User: The target is the bacterial ribosomal RNA small subunit methyltransferase D: MGKLRIIAGRWKRRTLRFPEGAGVRPTPDRVRETLFNWLAPRLPGARCLDLFAGSGALGFEAASRGASEVVLVEQSARLARWLRETASALGAEAVRVVQADALAWLQGFPAERYDIVFIDPPFARGELLEGACRRLHEGGWLAPGALVYLECAAPESALALPEGWRVPRSGKAGGVRYYLAAPSACG

The starting nanobody, numbered sequentially along its chain, is: QVQLVESGGGSVQAGGSLRLSCAASGSISSFKAVGWFRQAPGKEREGVAALSTRLGLTYYADSVKGRFTVSLDNAKNTVYLQMNSLKPEDTALYYCAASDSFYFSGIREEVYNYWGQGTQVTVSA

Backbone model:
């Protein structure tokens, strides 16, 4: 069992234990602190989508800090079950778990647009990330002023982001780069 | 208890038009999506068109794209399917369906919880 610590909010310092060996690597605490400091003005009441939920590190942190709705998309049946059980144990009524392949699921349309989207695909590789961004952009998934978190190895200049997307914030930790993209200039 | 009732089916020659209606006993805008499915004899039921009730986003199966239009009239609590340029392969029993799923993925049959009994559309060559 791996460990995940919620940093702030309703479940501050709560340790969650997730199944190891499912290819799960939670975003490091330092990166999550930086990201959620950037998101702080937007997070209360936000609708959030965690497209490659894994351990739920990003989605549960968002819910802990006041997101009104958090959808966790996870392809692994074992991880999806664990995510549901964990949400139940926390009393996290804002969290919903969808077992699905993220890119296939994005071919539909949402019930509501999302304010914040996390894209942290397994192995931090760009094909899944670029596909997800394109489908979010074209499929009507993003609310006005939405922010999209991207975690990958590629430098910003190599990202194939949809037209009009800007990257106001970025960082690097170890061999991994992370970006906060803004699909709309108004936000 | 929500009930959906389809109407407007019938027989028409190829190239013709029909408009299907689906009346809901409860407020149709309280659902997240409404849609139309069809089942031809000997085939599986398939999604035809769907509409997000809040966002106005639509889905159409490739076989009907450009010919069919789904719409919603909130004042009349009614969903419509306008079917133009009808072809014999459009012959089927057409169902109205609604979904209250908050995560919703368009025309996936498994997320639709409320179903009408169907109205027959027959298109002759």
């Amino acid at each position: 069992m791996g460990k995940l610590r919620i940093i702030a909010g309703r479940w501050k310092r709560r340790t969650l234990r997730f199944p190891e060996g499912a290819g799960v690597r939670p975003t490091p605490d330092r990166v999550r602190e930086t990201l959620f400091n950037w998101l702080a003005p937007r997070l209360p009441g936000a609708r959030c989508l965690d497209l490659f939920a894994g351990s739920g590190a990003l989605g549960f942190e968002a819910a802990s800090r006041g997101a009104s709705e958090v959808v966790l998309v996870e392809q692994s049946a074992r991880l999806a079950r664990w995510l549901r059980e964990t949400a139940s144990a926390l009393g996290a009524e804002a969290v919903r778990v969808v077992q699905a392949d993220a890119l296939a699921w994005l071919q539909g349309f949402p019930a509501e647009r999302y304010d914040i989207v996390f894209i942290d695909p397994p192995f931090a590789r760009g094909e899944l990330l670029e596909g997800a961004c394109r489908r979010l952009h074209e499929g009507g998934w993003l609310a006005p002023g939405a922010l999209v978190y991207l975690e990958c190895a590629a430098p910003e200049s190599a990202l194939a982001l949809p037209e009009g997307w800007r990257v106001p914030r970025s960082g690097k930790a170890g061999g991994v780069r992370y970006y906060l993209a803004a699909p709309s200039a108004c936000g | 208890q929500v009930q959906l009732v389809e109407s407007g089916g019938g027989s028409v020659q190829a190239g013709g038009s029909l408009r299907l209606s689906c009346a809901a006993s409860g407020s149709i805008s309280s659902f997240k999506a409404v849609g139309w499915f069809r089942q031809a004899p000997g085939k599986e039921r398939e999604g035809v068109a769907a509409l997000s009730t809040r966002l106005g986003l639509t889905y159409y199966a490739d076989s009907v794209k450009g010919r069919f239009t789904v719409s919603l009239d909130n004042a009349k609590n009614t969903v419509y399917l306008q079917m133009n340029s009808l072809k014999p392969e459009d012959t089927a029993l057409y169902y109205c369906a609604a979904s209250d799923s908050f995560y919703f993925s368009g025309i996936r049959e498994e997320v639709y919880n409320y179903w009408g009994q169907g109205t027959q559309v027959t298109v002759s060559a």

All structures and binding effects here are computed, and would need experiments to confirm them.

What does the mutant with T58I and F102R do?

Advisor: It is predicted to bind better and becomes the parent. In CDR3, Phe102 lay against the target's Glu69, Val71 and Arg96. Arg102 forms a salt bridge with Glu69 and a backbone hydrogen bond to Arg47, despite their like charges, and the binder's Tyr103 now reaches Glu69 too. CDR2 position 58 only grazes the target's Phe109 either way, so the arginine is the likelier contributor.

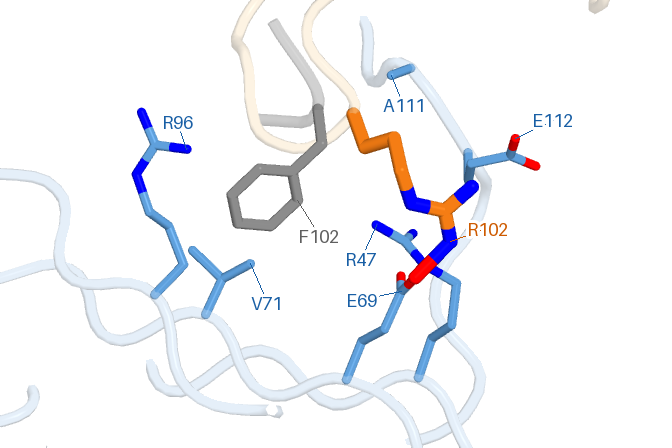
F102R near target Arg47, Glu69 and Arg96, with the old side chain gray, the new one orange and target residues blue. Dashes in these pictures mark polar contacts in a single prediction; the description keeps to bonds found in a majority of the models.

User: What about G106M with R108L in CDR3?

Advisor: These swaps are predicted to weaken binding and are dropped. Met106 rests on the target's Phe109 but lacks the backbone hydrogen bond Gly106 made there. Leu108 lies against the target's Trp105, as the arginine did. The binder's Arg102 also loses its bond to Arg47, so the loop may have shifted.

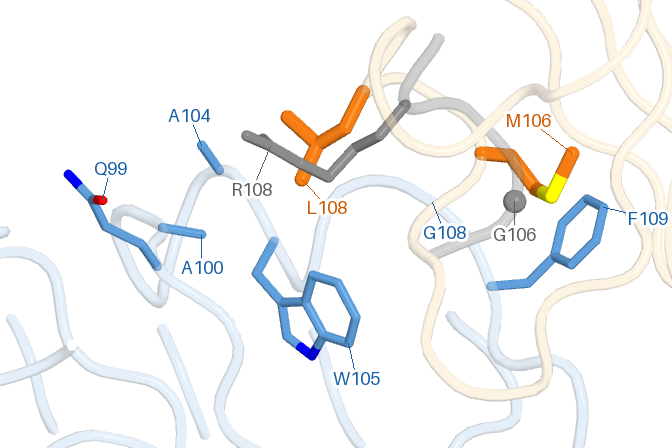
G106M and R108L with target Trp105, Gly108 and Phe109.

User: And L55A in CDR2?

Advisor: Predicted binding is far worse, so Leu55 stays. It covers the target's Pro110 and Glu112, which alanine is probably too short to do. The mutant cannot be placed reliably on the target.

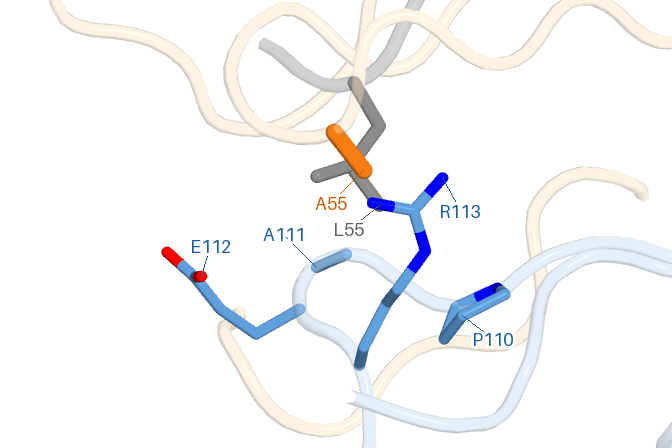
L55A beside target Pro110, Glu112 and Arg113.

User: How do R54K and Y59E fare?

Advisor: This CDR2 pair is predicted to weaken binding greatly and is set aside. In the parent, Arg54 forms a salt bridge with the target's Glu112, and Tyr59 leans on its Phe109. The mutant's position is uncertain, but lysine preserves the charge, whereas glutamate replaces a ring with an acid beside a hydrophobic residue, making Y59E more suspect.

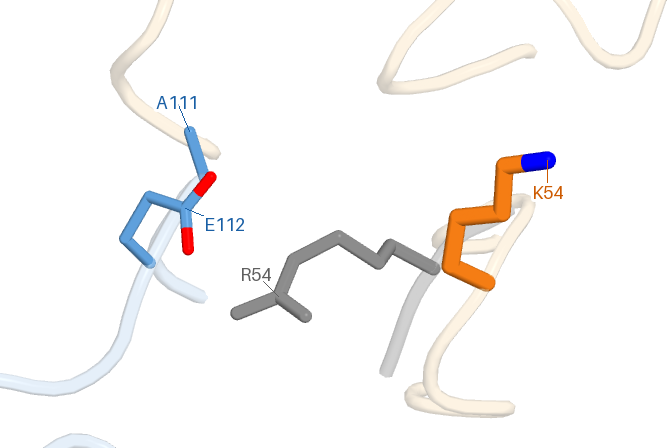
R54K near target Ala111 and Glu112, laid onto the parent's pose.

User: What if R54A comes with L57Q?

Advisor: The mutant is predicted to bind worse, and the parent stands. Ala54 gives up the salt bridge to the target's Glu112. The more polar Gln57 still meets the target's Phe109 but loses leucine's contact with Gly140. Either loss could matter.

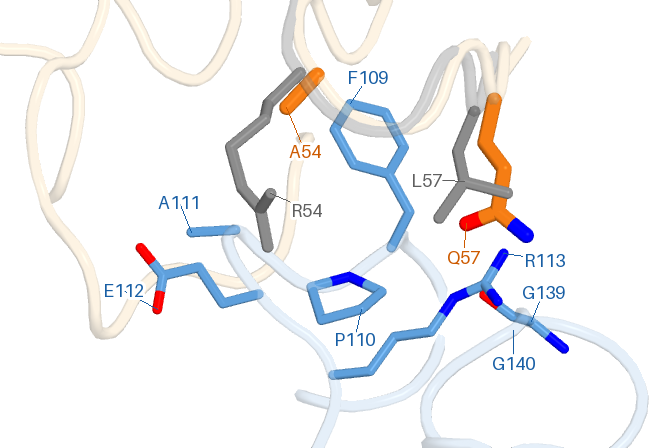
R54A and L57Q with target Phe109, Glu112 and Gly140.

User: What does E110S do in CDR3?

Advisor: It is predicted to weaken binding sharply and is not kept. The binder's Glu110 has no lasting contact with the target, yet the mutant has no dependable docked position. Contacts don't explain this; the glutamate might support the loop's shape.

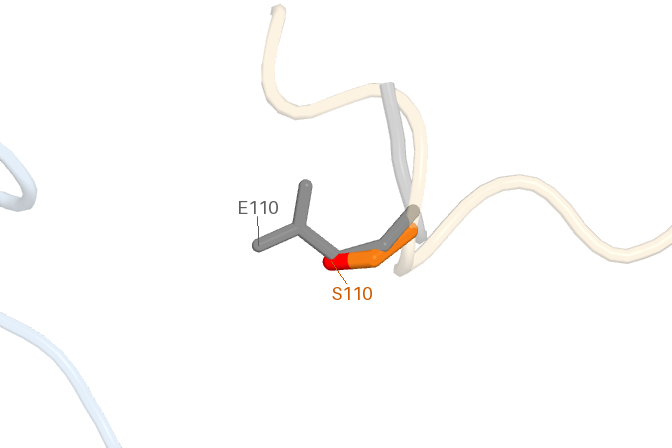
E110S, with no target residue close enough to draw.

User: How about Y103T and F104A?

Advisor: Together they are predicted to strengthen binding, and both carry forward. Thr103 loses tyrosine's hydrogen bond to the target's Glu69 but sits against the strand residues Val71, Arg96 and Val98. The binder's Ala104 trades phenylalanine's contacts with the target's Phe109, Pro110 and Ala111 for a bond between its own backbone and that of Ala111. Arg102 also settles against the target's Arg96. Smaller side chains may let CDR3 lie closer.

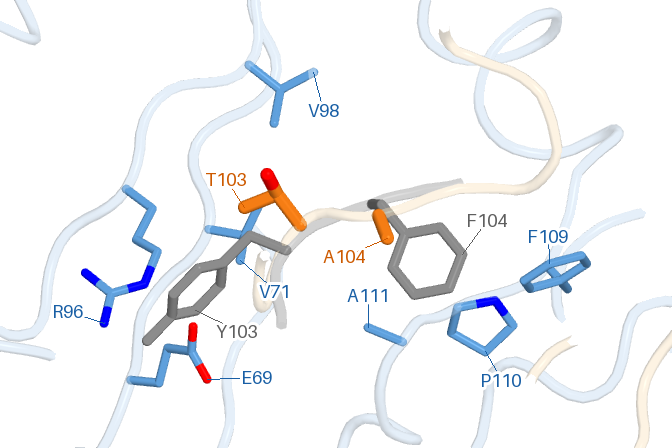
Y103T and F104A with target Val71, Val98, Phe109 and Ala111.

User: What happens with K32F and G106D?

Advisor: The mutant is predicted to bind much worse, so neither swap stays. In CDR1, Lys32 touches the target's Ala111 and pairs with Glu112, a salt bridge phenylalanine cannot make. Aspartate adds bulk and charge where Gly106 skims the target's Gly108 and Phe109. With no trustworthy model of the complex, the two effects cannot be separated.

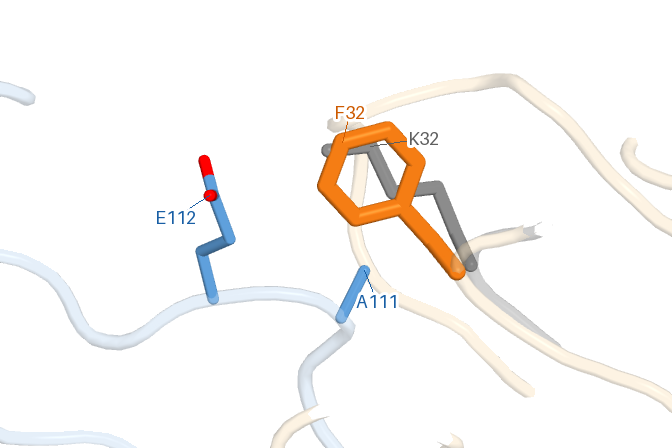
K32F beside target Ala111 and Glu112.

User: And R54K with S105T?

Advisor: Predicted binding is essentially unchanged, and the parent is retained. Lys54 loses the salt bridge to the target's Glu112. In CDR3, Thr105 keeps serine's contact with the target's Trp105 and adds Trp141, but drops the hydrogen bond to Trp105's backbone. Unless the swaps offset each other, the bridge from position 54 looks dispensable, which points further toward Y59E in the earlier pair.

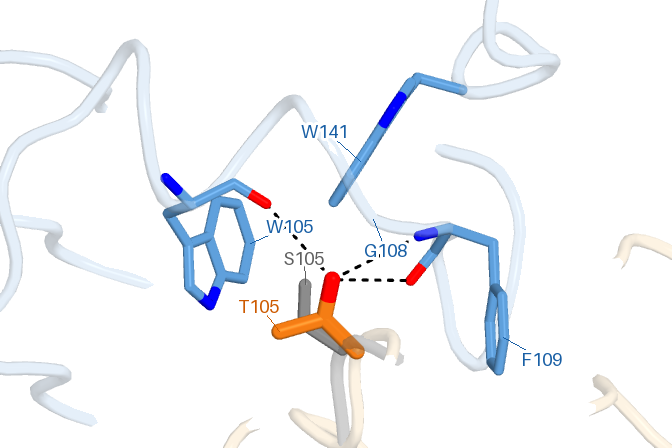
S105T with target Trp105, Phe109 and Trp141.

User: What does S52N do in CDR2?

Advisor: It is predicted to strengthen binding and joins the parent. Asn52 keeps serine's contact with the target's Phe109 and adds hydrogen bonds to the backbone of Pro110 and Ala111. The longer amide apparently reaches groups serine cannot, outweighing a lost contact between the binder's Leu55 and the target's Glu112.

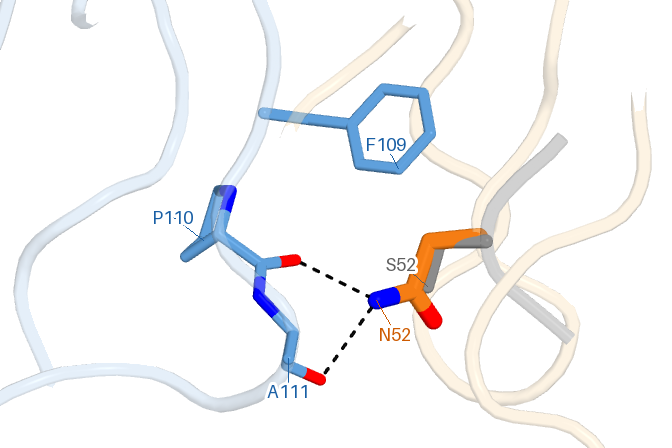
S52N beside target Phe109, Pro110 and Ala111.

User: How does A50W with G106Y turn out?

Advisor: This mutant is predicted to bind far worse and is discarded. Ala50 in CDR2 touches the target's Phe109, and Gly106 lies just beside that ring. Two large aromatics probably crowd the space, though no reliable arrangement emerges to show it.

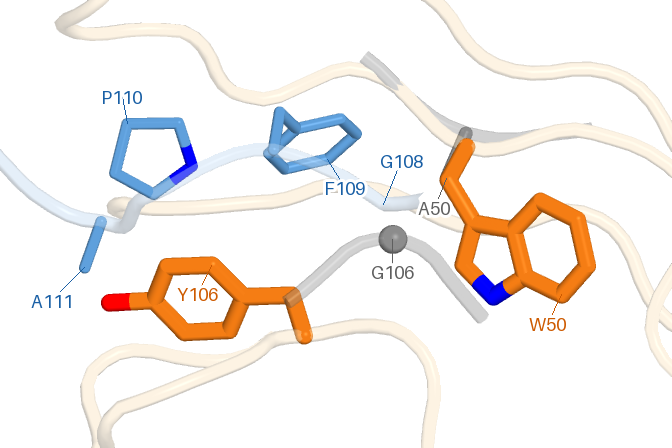
A50W and G106Y around target Gly108 and Phe109, laid onto the parent's pose.

User: What about N52S with S101T?

Advisor: The pair is predicted to weaken binding, so the parent keeps Asn52 and Ser101. Ser52 loses the hydrogen bonds to the target's Pro110 and Ala111, while CDR3 position 101 only brushes Ala111 either way. Nearby contacts shift too, but the result fits the earlier benefit of asparagine.

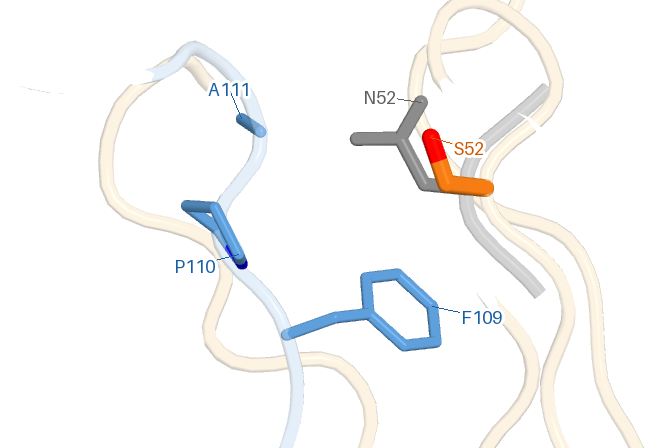
N52S with target Phe109, Pro110 and Ala111.

User: And K32Y with I107H?

Advisor: The mutant is predicted to bind better and takes over as parent. Tyr32 gives up lysine's salt bridge but lies against the target's Ala111 and Glu112. In CDR3, Ile107 had no stable contact, whereas His107 hydrogen-bonds to the backbone of the target's Ala104 and touches its Trp105 and Gly108. The binder's Ser105 also switches its hydrogen bond from Trp105 to Phe109's backbone. Histidine's new contacts are a plausible cause, but neither swap is tested alone.

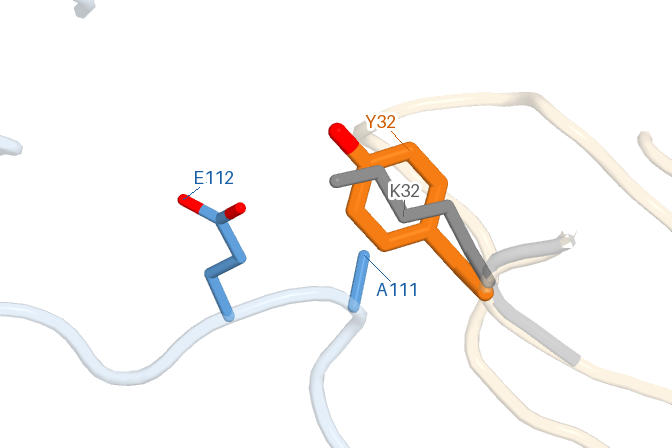
K32Y beside target Ala111 and Glu112.

User: What do A33P and H107W do?

Advisor: They are predicted to weaken binding severely and are left out. The mutant's placement is unclear. Ala33 in CDR1 touches the target's Phe109, and proline could distort the backbone there. Tryptophan may be too large for histidine's spot against the target's Ala104 and Trp105.

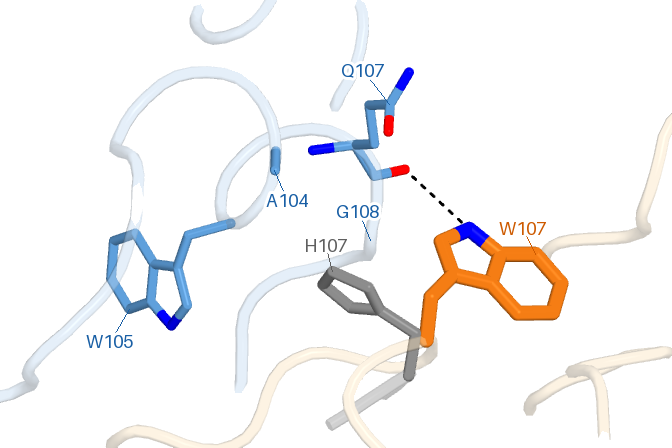
H107W with target Ala104, Trp105 and Gly108.

User: How about Y32D and S105Y?

Advisor: Predicted binding is much worse, with no convincing docked structure, and the parent holds. Asp32 would replace a ring with a negative charge beside the target's Glu112. Tyr105 would need far more room than serine has by the target's Trp105 and Phe109. Either could be responsible.

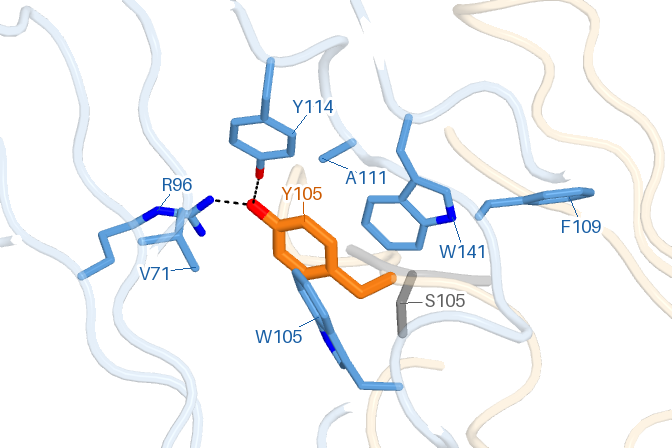
S105Y among target Trp105, Phe109, Tyr114 and Trp141.

User: What does G106S do alone?

Advisor: It is predicted to weaken binding greatly, so glycine stays. Ser106 gains hydrogen bonds and closer contact with the target's Phe109, but the binder's Ser105 loses its bond to that residue, His107 leaves the target's Gly108, and Arg102 leaves its Arg96. Even a small side chain seems to rearrange CDR3, consistent with the poorer predictions for mutants carrying methionine, aspartate or tyrosine here.

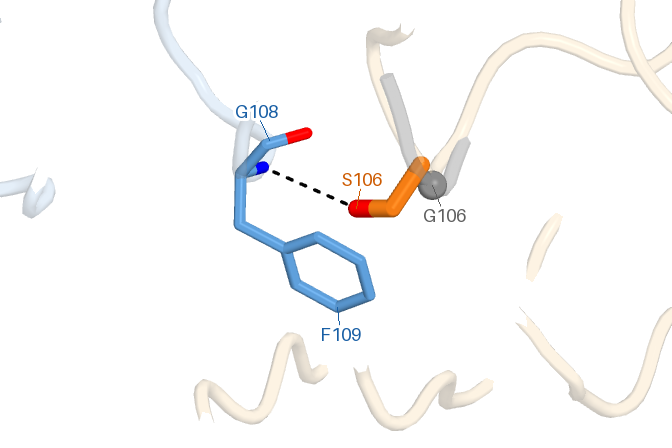
G106S beside target Gly108 and Phe109.

User: And Y32D with A104S?

Advisor: This mutant is predicted to bind far worse and is not adopted. Its position on the target is unresolved. Serine could in principle keep the backbone bond from the binder's Ala104 to the target's Ala111. Asp32 now appears in two much weaker predictions, suggesting repulsion from the target's Glu112, though it is never isolated.

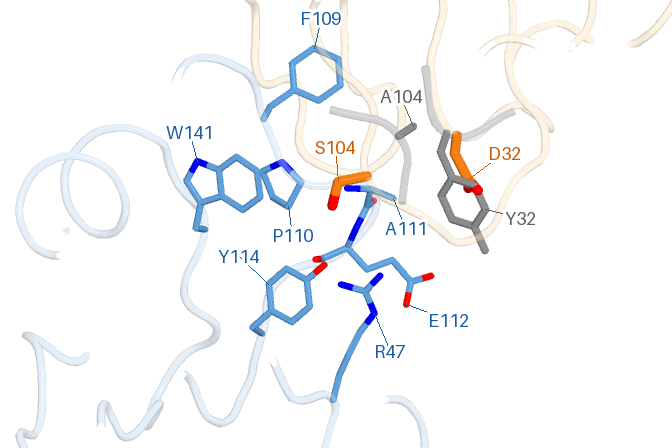
Y32D and A104S near target Ala111 and Glu112, laid onto the parent's pose.

User: Which design comes out best overall?

Advisor: The parent carrying K32Y, S52N, T58I, F102R, Y103T, F104A and I107H is predicted to bind far better than the start, with a confidently modelled interface. Its sequence is: QVQLVESGGGSVQAGGSLRLSCAASGSISSFYAVGWFRQAPGKEREGVAALNTRLGLIYYADSVKGRFTVSLDNAKNTVYLQMNSLKPEDTALYYCAASDSRTASGHREEVYNYWGQGTQVTVSA

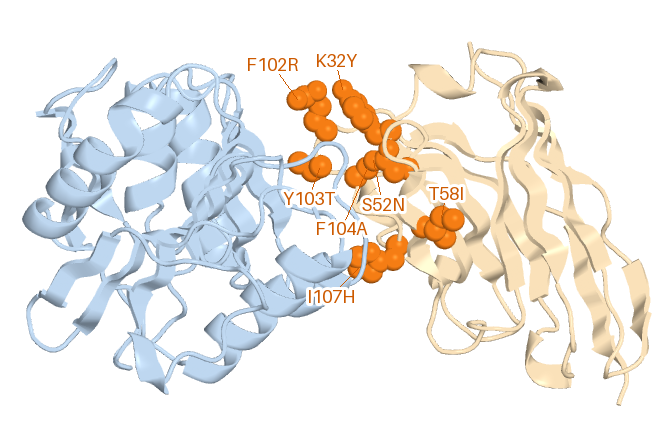
The final complex, with the target pale blue, the binder pale orange and side chains that differ from the start as orange spheres.

User: What does this target want from a binder?

Advisor: The predictions favor enclosing the target's Phe109 with small Ala33 and Ala50 and larger, hydrophobic Leu57 and Tyr59, while Leu55 and Tyr32 cover the loop around Glu112. They also favor hydrogen bonds to the target's backbone, from the side chains of Asn52 and His107 and the main chain of the binder's Ala104 and Ser105. In CDR3, the preferred combination is Arg102 by the target's Glu69, with compact residues at 103 and 104.

They argue against replacing the binder's Gly106 or Glu110, or shortening Leu55. On evidence from paired swaps only, they also disfavor acids at 32 and 59, proline at 33, and large aromatics at 50, 105 and 107.